# A nanobody on the helical face of translationally-controlled tumor protein

The binder covered a helical surface of a translationally-controlled tumor protein homolog from Dikarya, a group of fungi. Leucine, methionine, alanine and valine side chains formed a nonpolar patch there, bordered by many lysines and a pair of glutamates. All structures and outcomes described here were model predictions, and experiments might show different effects on binding.

Target sequence: MKLYKDILTGDDVFTDANPIQLVDDIAYEVDCAMITIGSVNVDTGANASAEEAEEGVDDQAVQVNNVVDSCKLQPTNFDKKSYLTYLKGYMKAVKKELESTNPGRVEGFEKGAAAFAKKIVNNFKNYEFYTTESMNPDGIVLLLNYREDGVTPFFTVWKDGLKEEKL

Starting nanobody sequence: QVQLQESGGGLVQPGGSLRLSCAASGSILVIYDMGWYRQAPGKQREQVATIFLFGAIDYADSVKGRFTISRDNAKNTVYLQMNSLKPEDTAVYYCNAEWSTEDSPNGDSWGQGTQVTVSS

This is the structural model for those sequences.
């Protein structure tokens, strides 16, 4: 299993337990699943369930995104201007890392990122935004959208902002 | 939609220099790839220089080492410094804000153009 971490913060982002595809040599798309988390103290075991139900304020079953849950991703908000302001700073930080680790990638990264950012802005209203666990304002930001079926969530994540860790 | 206004063209002798400016209004310049193109009479418009959103720069081979593109985001302005000018650099120079992608091929904005004439 491979864990993908933010190169800037070291925070967990996603794993290859989810389907991953590379788009435009610049971003991963990671398919997610909605999972149920919570108590299973429903109609069976009534006596124990009554006391457990009183005890558990968070006993309700909830649907959560499996990547959000496993990596403790945190929702955040952007408009077009704030996202592009963030992104210019983020791309500069990633470029600095690439200059040290893979200088031959820098031109492709900058051109590919510019092209992909235009696609994001052209489709901006369809994205929800997440940070990693630490909520570091300079760290990677994940973009959530839905597949054409309307029910399969997927994250778009900048490839050059990630490092792999074999688990 | 971004509005673009070029300035700085004129008549200059061979070996001379000019600095073209492209001021943007109406939109955030910082979200575009910005470029300079030129068109001589009877010729197709050709790329001169592009500065990409995140900093990469391309130049046409014919101007490498002589022309420098730069961007001042605080002034919403892109510059083309043209040195060692030659008669073959004579053209109308256009500023371009590129929004086109594979999915949106006609999203570019263009300025009106500024004439550069290099002549003895």
């Amino acid at each position: 299993m491979k864990l993908y971490k933010d190169i800037l913060t070291g925070d967990d982002v996603f794993t290859d337990a989810n389907p991953i595809q590379l788009v435009d040599d610049i971003a991963y798309e990671v398919d997610c699943a909605m999972i149920t988390i919570g108590s299973v103290n429903v109609d069976t075991g009534a006596n124990a369930s009554a006391e457990e139900a009183e005890e558990g304020v968070d006993d309700q079953a909830v649907q959560v995104n499996n990547v959000v849950d496993s990596c403790k991703l945190q929702p955040t908000n952007f408009d077009k201007k704030s996202y592009l302001t963030y992104l210019k700073g983020y791309m500069k930080a990633v470029k600095k890392e690439l200059e040290s680790t893979n200088p031959g990638r820098v031109e492709g990264f900058e051109k590919g990122a510019a092209a992909f950012a235009k696609k994001i802005v052209n489709n901006f209203k369809n994205y929800e935004f997440y940070t990693t666990e630490s909520m570091n304002p300079d760290g990677i930001v994940l973009l959530l959208n839905y597949r054409e079926d309307g029910v399969t969530p997927f994250f778009t994540v900048w490839k050059d902002g990630l490092k792999e860790e074999k688990l | 939609q971004v509005q673009l206004q070029e300035s700085g063209g004129g008549l200059v002798q061979p070996g001379g220099s000019l600095r073209l400016s492209c001021a943007a209004s109406g939109s955030i310049l910082v979200i575009y790839d910005m470029g300079w193109y030129r068109q001589a009479p009877g010729k197709q418009r050709e790329q001169v220089a592009t500065i990409f959103l995140f900093g990469a720069i391309d130049y046409a081979d014919s101007v490498k080492g002589r022309f420098t593109i730069s961007r001042d985001n605080a002034k919403n302005t892109v510059y083309l410094q043209m040195n060692s000018l030659k008669p073959e650099d004579t053209a109308v120079y256009y500023c371009n804000a590129e929004w086109s992608t594979e999915d949106s091929p006609n999203g570019d904005s263009w300025g009106q153009g500024t004439q550069v004439t290099v002549s003895s």

Residues are numbered sequentially along each chain, not by an antibody scheme. Every mutation was in the nanobody, in one of its binding loops (CDR1, CDR2 and CDR3). Each variant was built on, and compared with, the best design up to that point, called the template.

## The CDR2 loop

F54S was predicted to weaken binding severely. In the starting design, Phe54 of CDR2 lay between two helical stretches of the target, touching Leu87, Lys88 and Met91 on one side and Glu110, Ala113, Ala114 and Ala117 on the other. With serine, the nanobody could not be placed reliably on the target. Alanines leave room for a broad ring to settle close to a helix, and a small polar side chain probably left that space unfilled. The starting design remained the template.

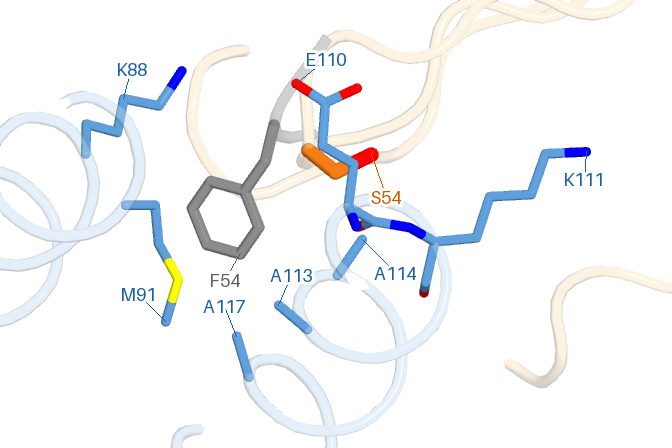
F54S laid onto the earlier design's pose near target Lys88, Met91, Glu110 and Ala114, with the old side chain in gray, the new one in orange and target residues in blue. Only one of the repeated predictions is pictured each time, with dashes for its possible hydrogen bonds; only those that persist from model to model count as bonds in the text.

F52P was expected to weaken the complex greatly, and was dropped. Phe52, also in CDR2, had rested against the target's Lys111, whose long hydrocarbon stem can support an aromatic ring. The proline variant had no dependable binding geometry. Proline removes the ring and also restricts the backbone, so lost packing, a distorted loop or both could have been responsible.

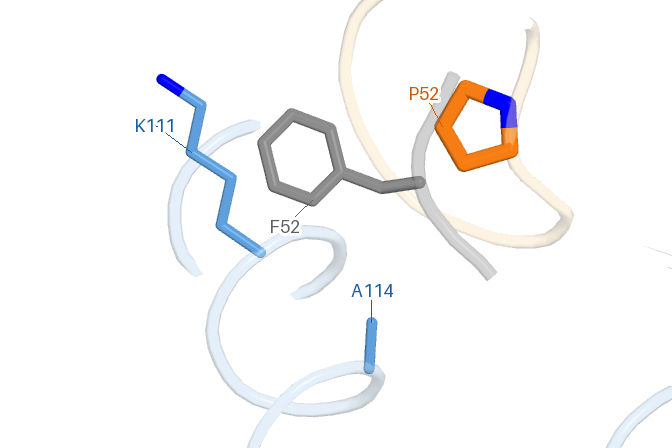
F52P beside target Lys111 and Ala114.

F54I with D103Y was likely a major setback for predicted binding. Phe54 had spanned the patch around the target's Met91 and alanines, whereas Asp103 in CDR3 had made no lasting contact. The model found no convincing arrangement for this variant, and it was discarded. Isoleucine is nonpolar but branches near the backbone and may be a poor substitute for a flat ring, although harm from the new tyrosine could not be excluded.

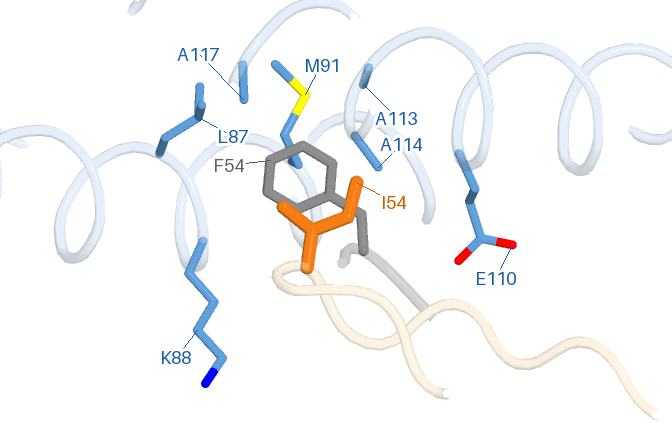
F54I among target Leu87, Met91, Glu110, Ala114 and Ala117.

D58N appeared highly detrimental to modelled binding and was not kept. Asp58 of CDR2 had formed a salt bridge with the target's Lys111 while lying close to the like-charged Glu107. Asparagine preserves the size of aspartate without its charge, yet the variant's position on the target became uncertain. This suggested that attraction to the lysine was worth more than any relief from the nearby glutamate.

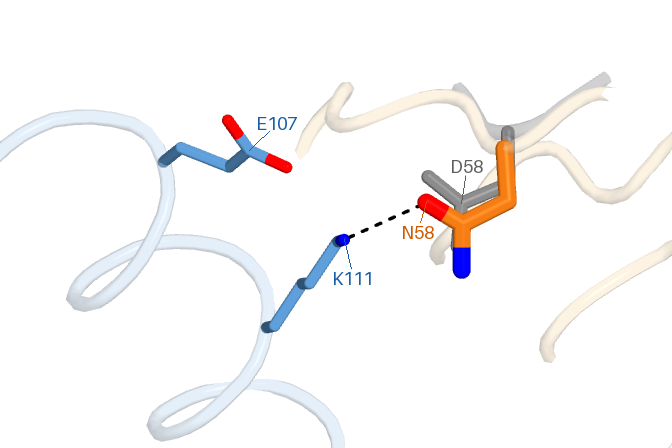
D58N near target Glu107 and Lys111.

G55I likely disfavored complex formation, and by a wide margin in the prediction. Gly55 of CDR2 had only grazed the target's Glu110, but with isoleucine no well-defined complex emerged. So light a contact did not explain the loss. Glycine allows tight turns and takes up little room, and a branched side chain may have strained or crowded the loop next to Phe54. The template was unchanged.

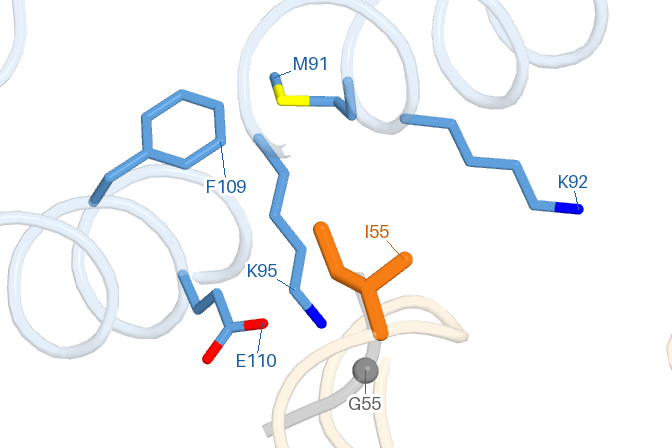
G55I near target Met91, Lys95, Phe109 and Glu110.

## The loops flanking CDR2

Y32F with S100W was predicted to improve binding. Tyr32 in CDR1 had made no persistent contact, and Ser100 in CDR3 had merely brushed the target's Lys118. Now Phe32 lay against Ala117, Lys118 and Val121, and Trp100 against Lys118, Val121 and Asn122. The nanobody also shifted: its Leu29 met the target's Lys80, Lys81 and Leu84, while its Ile31 left Leu84 and its Leu53 no longer packed against Ala114.

Removing the tyrosine hydroxyl plausibly made the ring a better match for a nonpolar surface, but the two mutations and the shift could not be credited separately. This variant became the template.

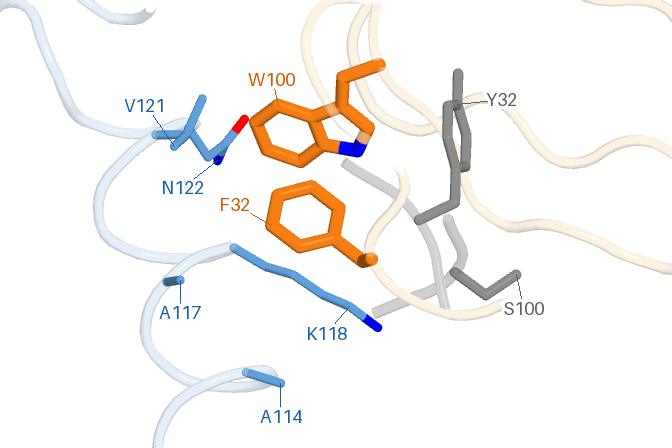
S100W and Y32F near target Ala117, Lys118, Val121 and Asn122, with the old binder laid onto the new pose.

G55S with E102D was expected to weaken the complex. Ser55 lost the faint touch that glycine had made with the target's Glu110. In CDR3, Glu102 had skimmed Lys80 and Lys81, and its replacement, Asp102, formed a hydrogen bond with Lys80 through backbone atoms. Meanwhile, the nanobody's Leu29 came away from Lys80 and Leu84, and its Phe32 from Ala117. The new bond apparently did not make up for that packing, though which mutation disturbed it was unclear. Neither was retained.

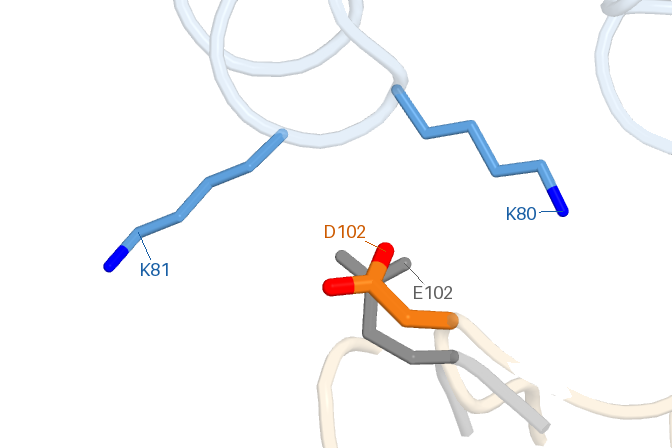
E102D beside target Lys80 and Lys81.

D58I with E102P was likely a serious setback for computed binding, and was set aside. Asp58 had still been paired with the target's Lys111, while Glu102 had only fringe contact with Lys80 and Lys81. No trustworthy placement was found for the variant. Like asparagine before it, isoleucine could not form the salt bridge, which offered a common explanation, but proline may also have altered CDR3.

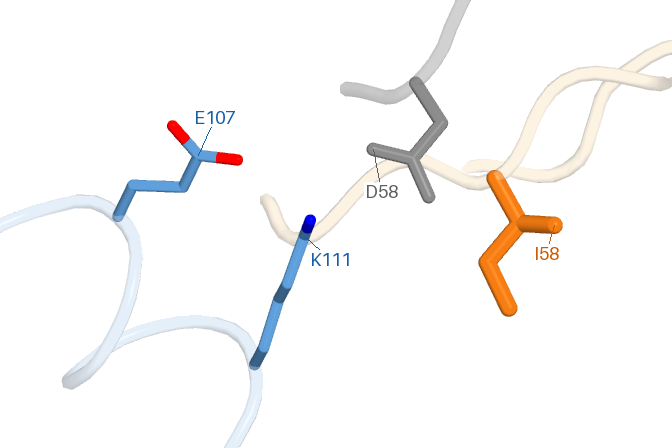
D58I near target Glu107 and Lys111.

F54L with P105T appeared detrimental to predicted binding. Leu54 kept contact with the target's Met91 and Glu110, reached Phe109 and made a backbone hydrogen bond with Lys95, but it left Leu87, Lys88 and the alanines. In CDR3, Thr105 lost proline's slight contact with Asn122.

Elsewhere, the nanobody's Trp100 gained packing with Leu84, its Glu102 a salt bridge with Lys81 and its Ser104 contact with Lys80, while its Leu29 left Lys80. These additions brought no net benefit, perhaps because leucine did not cover the surface that phenylalanine had. The template stayed as it was.

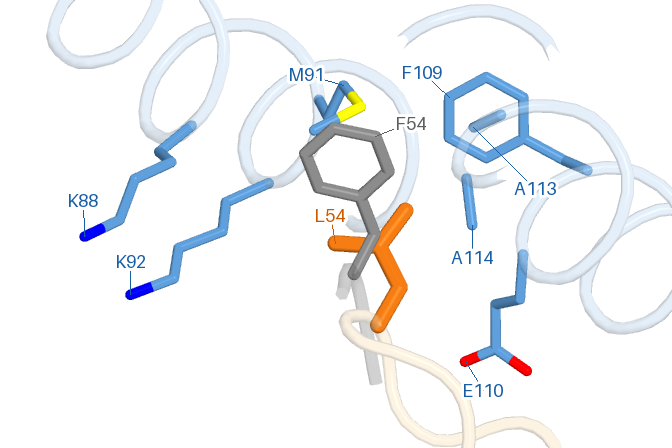
F54L among target Met91, Phe109, Glu110 and Ala114.

L53E with P105L likely disfavored complex formation strongly, according to the model. Leu53 of CDR2 had lightly touched the target's Lys88, Ala114 and Ala117, and Pro105 had just reached Asn122. The variant had no clear resting position and was rejected. A carboxylate beside the alanines might be costly to strip of water, even with a lysine nearby. However, both variants that replaced Pro105 fared worse, so a change in the shape of CDR3 was also possible.

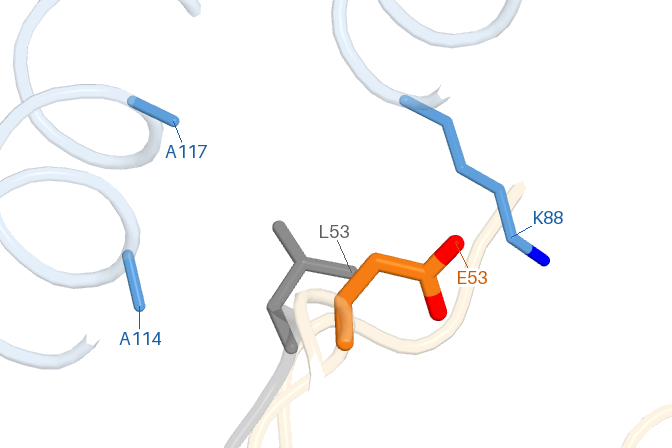
L53E near target Lys88, Ala114 and Ala117.

## The surface around Lys118

D33E with S104T was predicted to improve binding. Asp33 in CDR1 had formed a salt bridge with the target's Lys118, whereas the longer Glu33 made no sustained contact. Position 104 in CDR3 had no regular partner as either serine or threonine. The contacts did not explain the gain, but they indicated that this particular salt bridge was dispensable. Both mutations were carried into the new template.

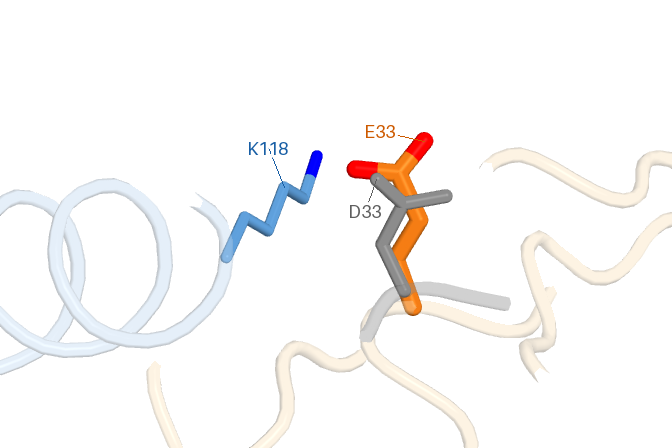
D33E beside target Lys118.

E98D was expected to leave the complex essentially unchanged. Glu98 in CDR3 formed a salt bridge with the target's Lys118, and Asp98 did the same. The flexible lysine could presumably reach either carboxylate despite the difference in length. With no clear advantage to the mutation, the template kept glutamate.

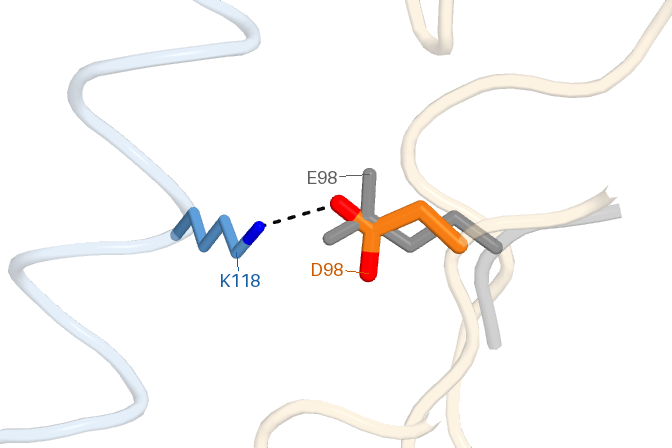
E98D beside target Lys118.

E33W with F54Y was likely a large setback for predicted binding, and was not adopted. Trp33, like Glu33, found no stable partner. Tyr54 retained the target's Met91, Glu110, Ala113 and Ala114 but lost Leu87, Lys88 and Ala117, and the nanobody's Trp100 stopped packing against Lys118. The added hydroxyl may have kept the ring from seating fully in the nonpolar patch, although the bulky tryptophan could also have disturbed the neighboring loops.

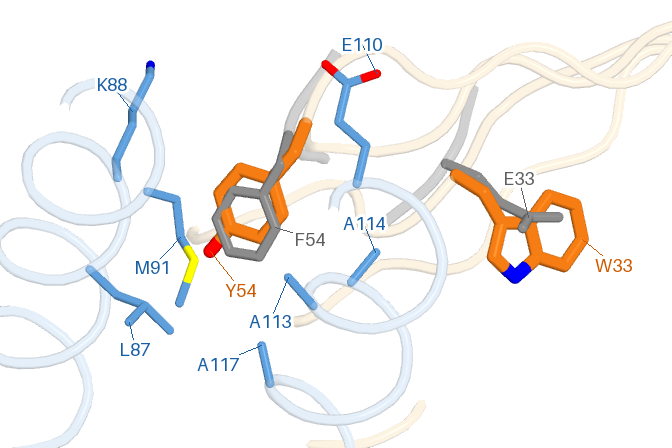
F54Y, from the variant also carrying E33W, among target Leu87, Lys88, Met91, Ala114 and Ala117.

W100D appeared beneficial to modelled binding. Trp100 had lain against the target's Lys118, Val121 and Asn122, while Asp100 only skirted the last two. In exchange, the nanobody's Phe32 recovered packing with Val121, which had lapsed in the template, and its Asn106 gained a hydrogen bond with Asn122.

The smaller side chain may have let these neighbors approach. Its negative charge might also have suited the lysine-rich surroundings, although it formed no salt bridge. The tryptophan had arrived in a favorable pair of mutations, yet was evidently not required. This variant became the template.

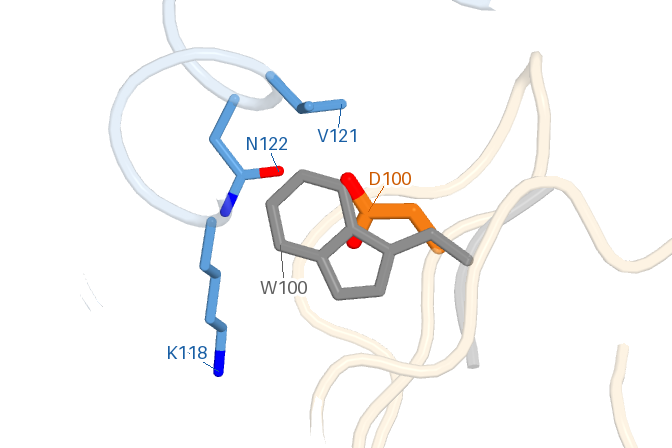
W100D near target Lys118, Val121 and Asn122.

## The CDR1 contacts

V30I with E102Q likely disfavored complex formation in the model. Position 30 in CDR1 packed against the target's Leu84 as either valine or isoleucine. Gln102 kept a marginal contact with Lys80 but lost the one glutamate had made with Lys81. Such small differences did not clearly account for the decline. Removing a negative charge near two lysines may have contributed, as may the extra bulk beside Leu84. Neither mutation was kept.

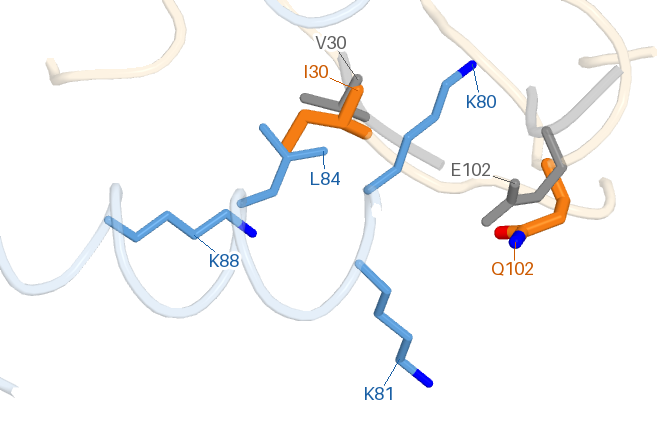
V30I and E102Q near target Lys80, Lys81, Leu84 and Lys88.

F32S was predicted to weaken binding sharply, and was discarded. Phe32 had packed against the target's Lys118 and Val121, whereas Ser32 made only glancing contact with Ala114 and Lys118. Serine was probably too small and polar to cover the valine and the lysine stem. Since the original tyrosine had not engaged this surface steadily either, both size and nonpolar character seemed to matter.

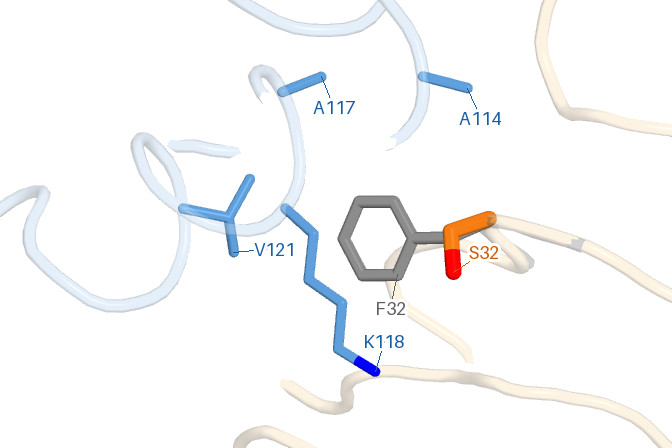
F32S near target Ala114, Lys118 and Val121.

## The assembled interface

The best design overall was the W100D variant, which differed from the start by Y32F, D33E, S100D and S104T. Its predicted binding was far better than that of the starting nanobody, and its interface was modelled with confidence.

Final nanobody sequence: QVQLQESGGGLVQPGGSLRLSCAASGSILVIFEMGWYRQAPGKQREQVATIFLFGAIDYADSVKGRFTISRDNAKNTVYLQMNSLKPEDTAVYYCNAEWDTEDTPNGDSWGQGTQVTVSS

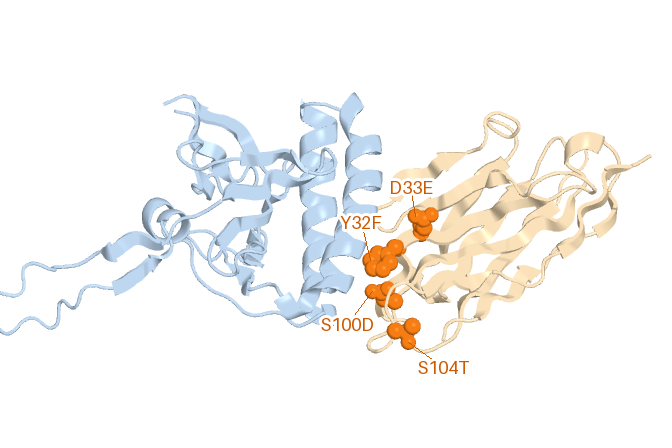
The whole final complex, with the target in pale blue, the binder in pale orange and the side chains that differ from the start as orange spheres.

## What the target asked of a binder

The predictions favored nonpolar rings on the helices. The nanobody's Phe54 covered the patch formed by the target's Leu87, Met91 and alanines, its Phe52 lay against Lys111 and Ala114, and its Phe32 against Lys118 and Val121. The aliphatic Leu29 and Val30 extended this cover to the target's Leu84.

At the rim, the predictions favored carboxylates facing lysines: the nanobody's Asp58 for Lys111, and either glutamate or aspartate at position 98 for Lys118. Hydrogen bonds from the backbone of its Ala56 to Glu110, and from its Asn106 to Asn122, completed the interface. At position 100, the small, charged aspartate was preferred to tryptophan.

The clearest changes to avoid were serine at position 32 or 54, proline at 52, a bulky residue in place of Gly55 and loss of the charge at 58. Variants with isoleucine, leucine or tyrosine at 54, or with replacements of Leu53, Glu102 or Pro105, were also predicted to bind less well, though each carried a second mutation that may have shared the responsibility.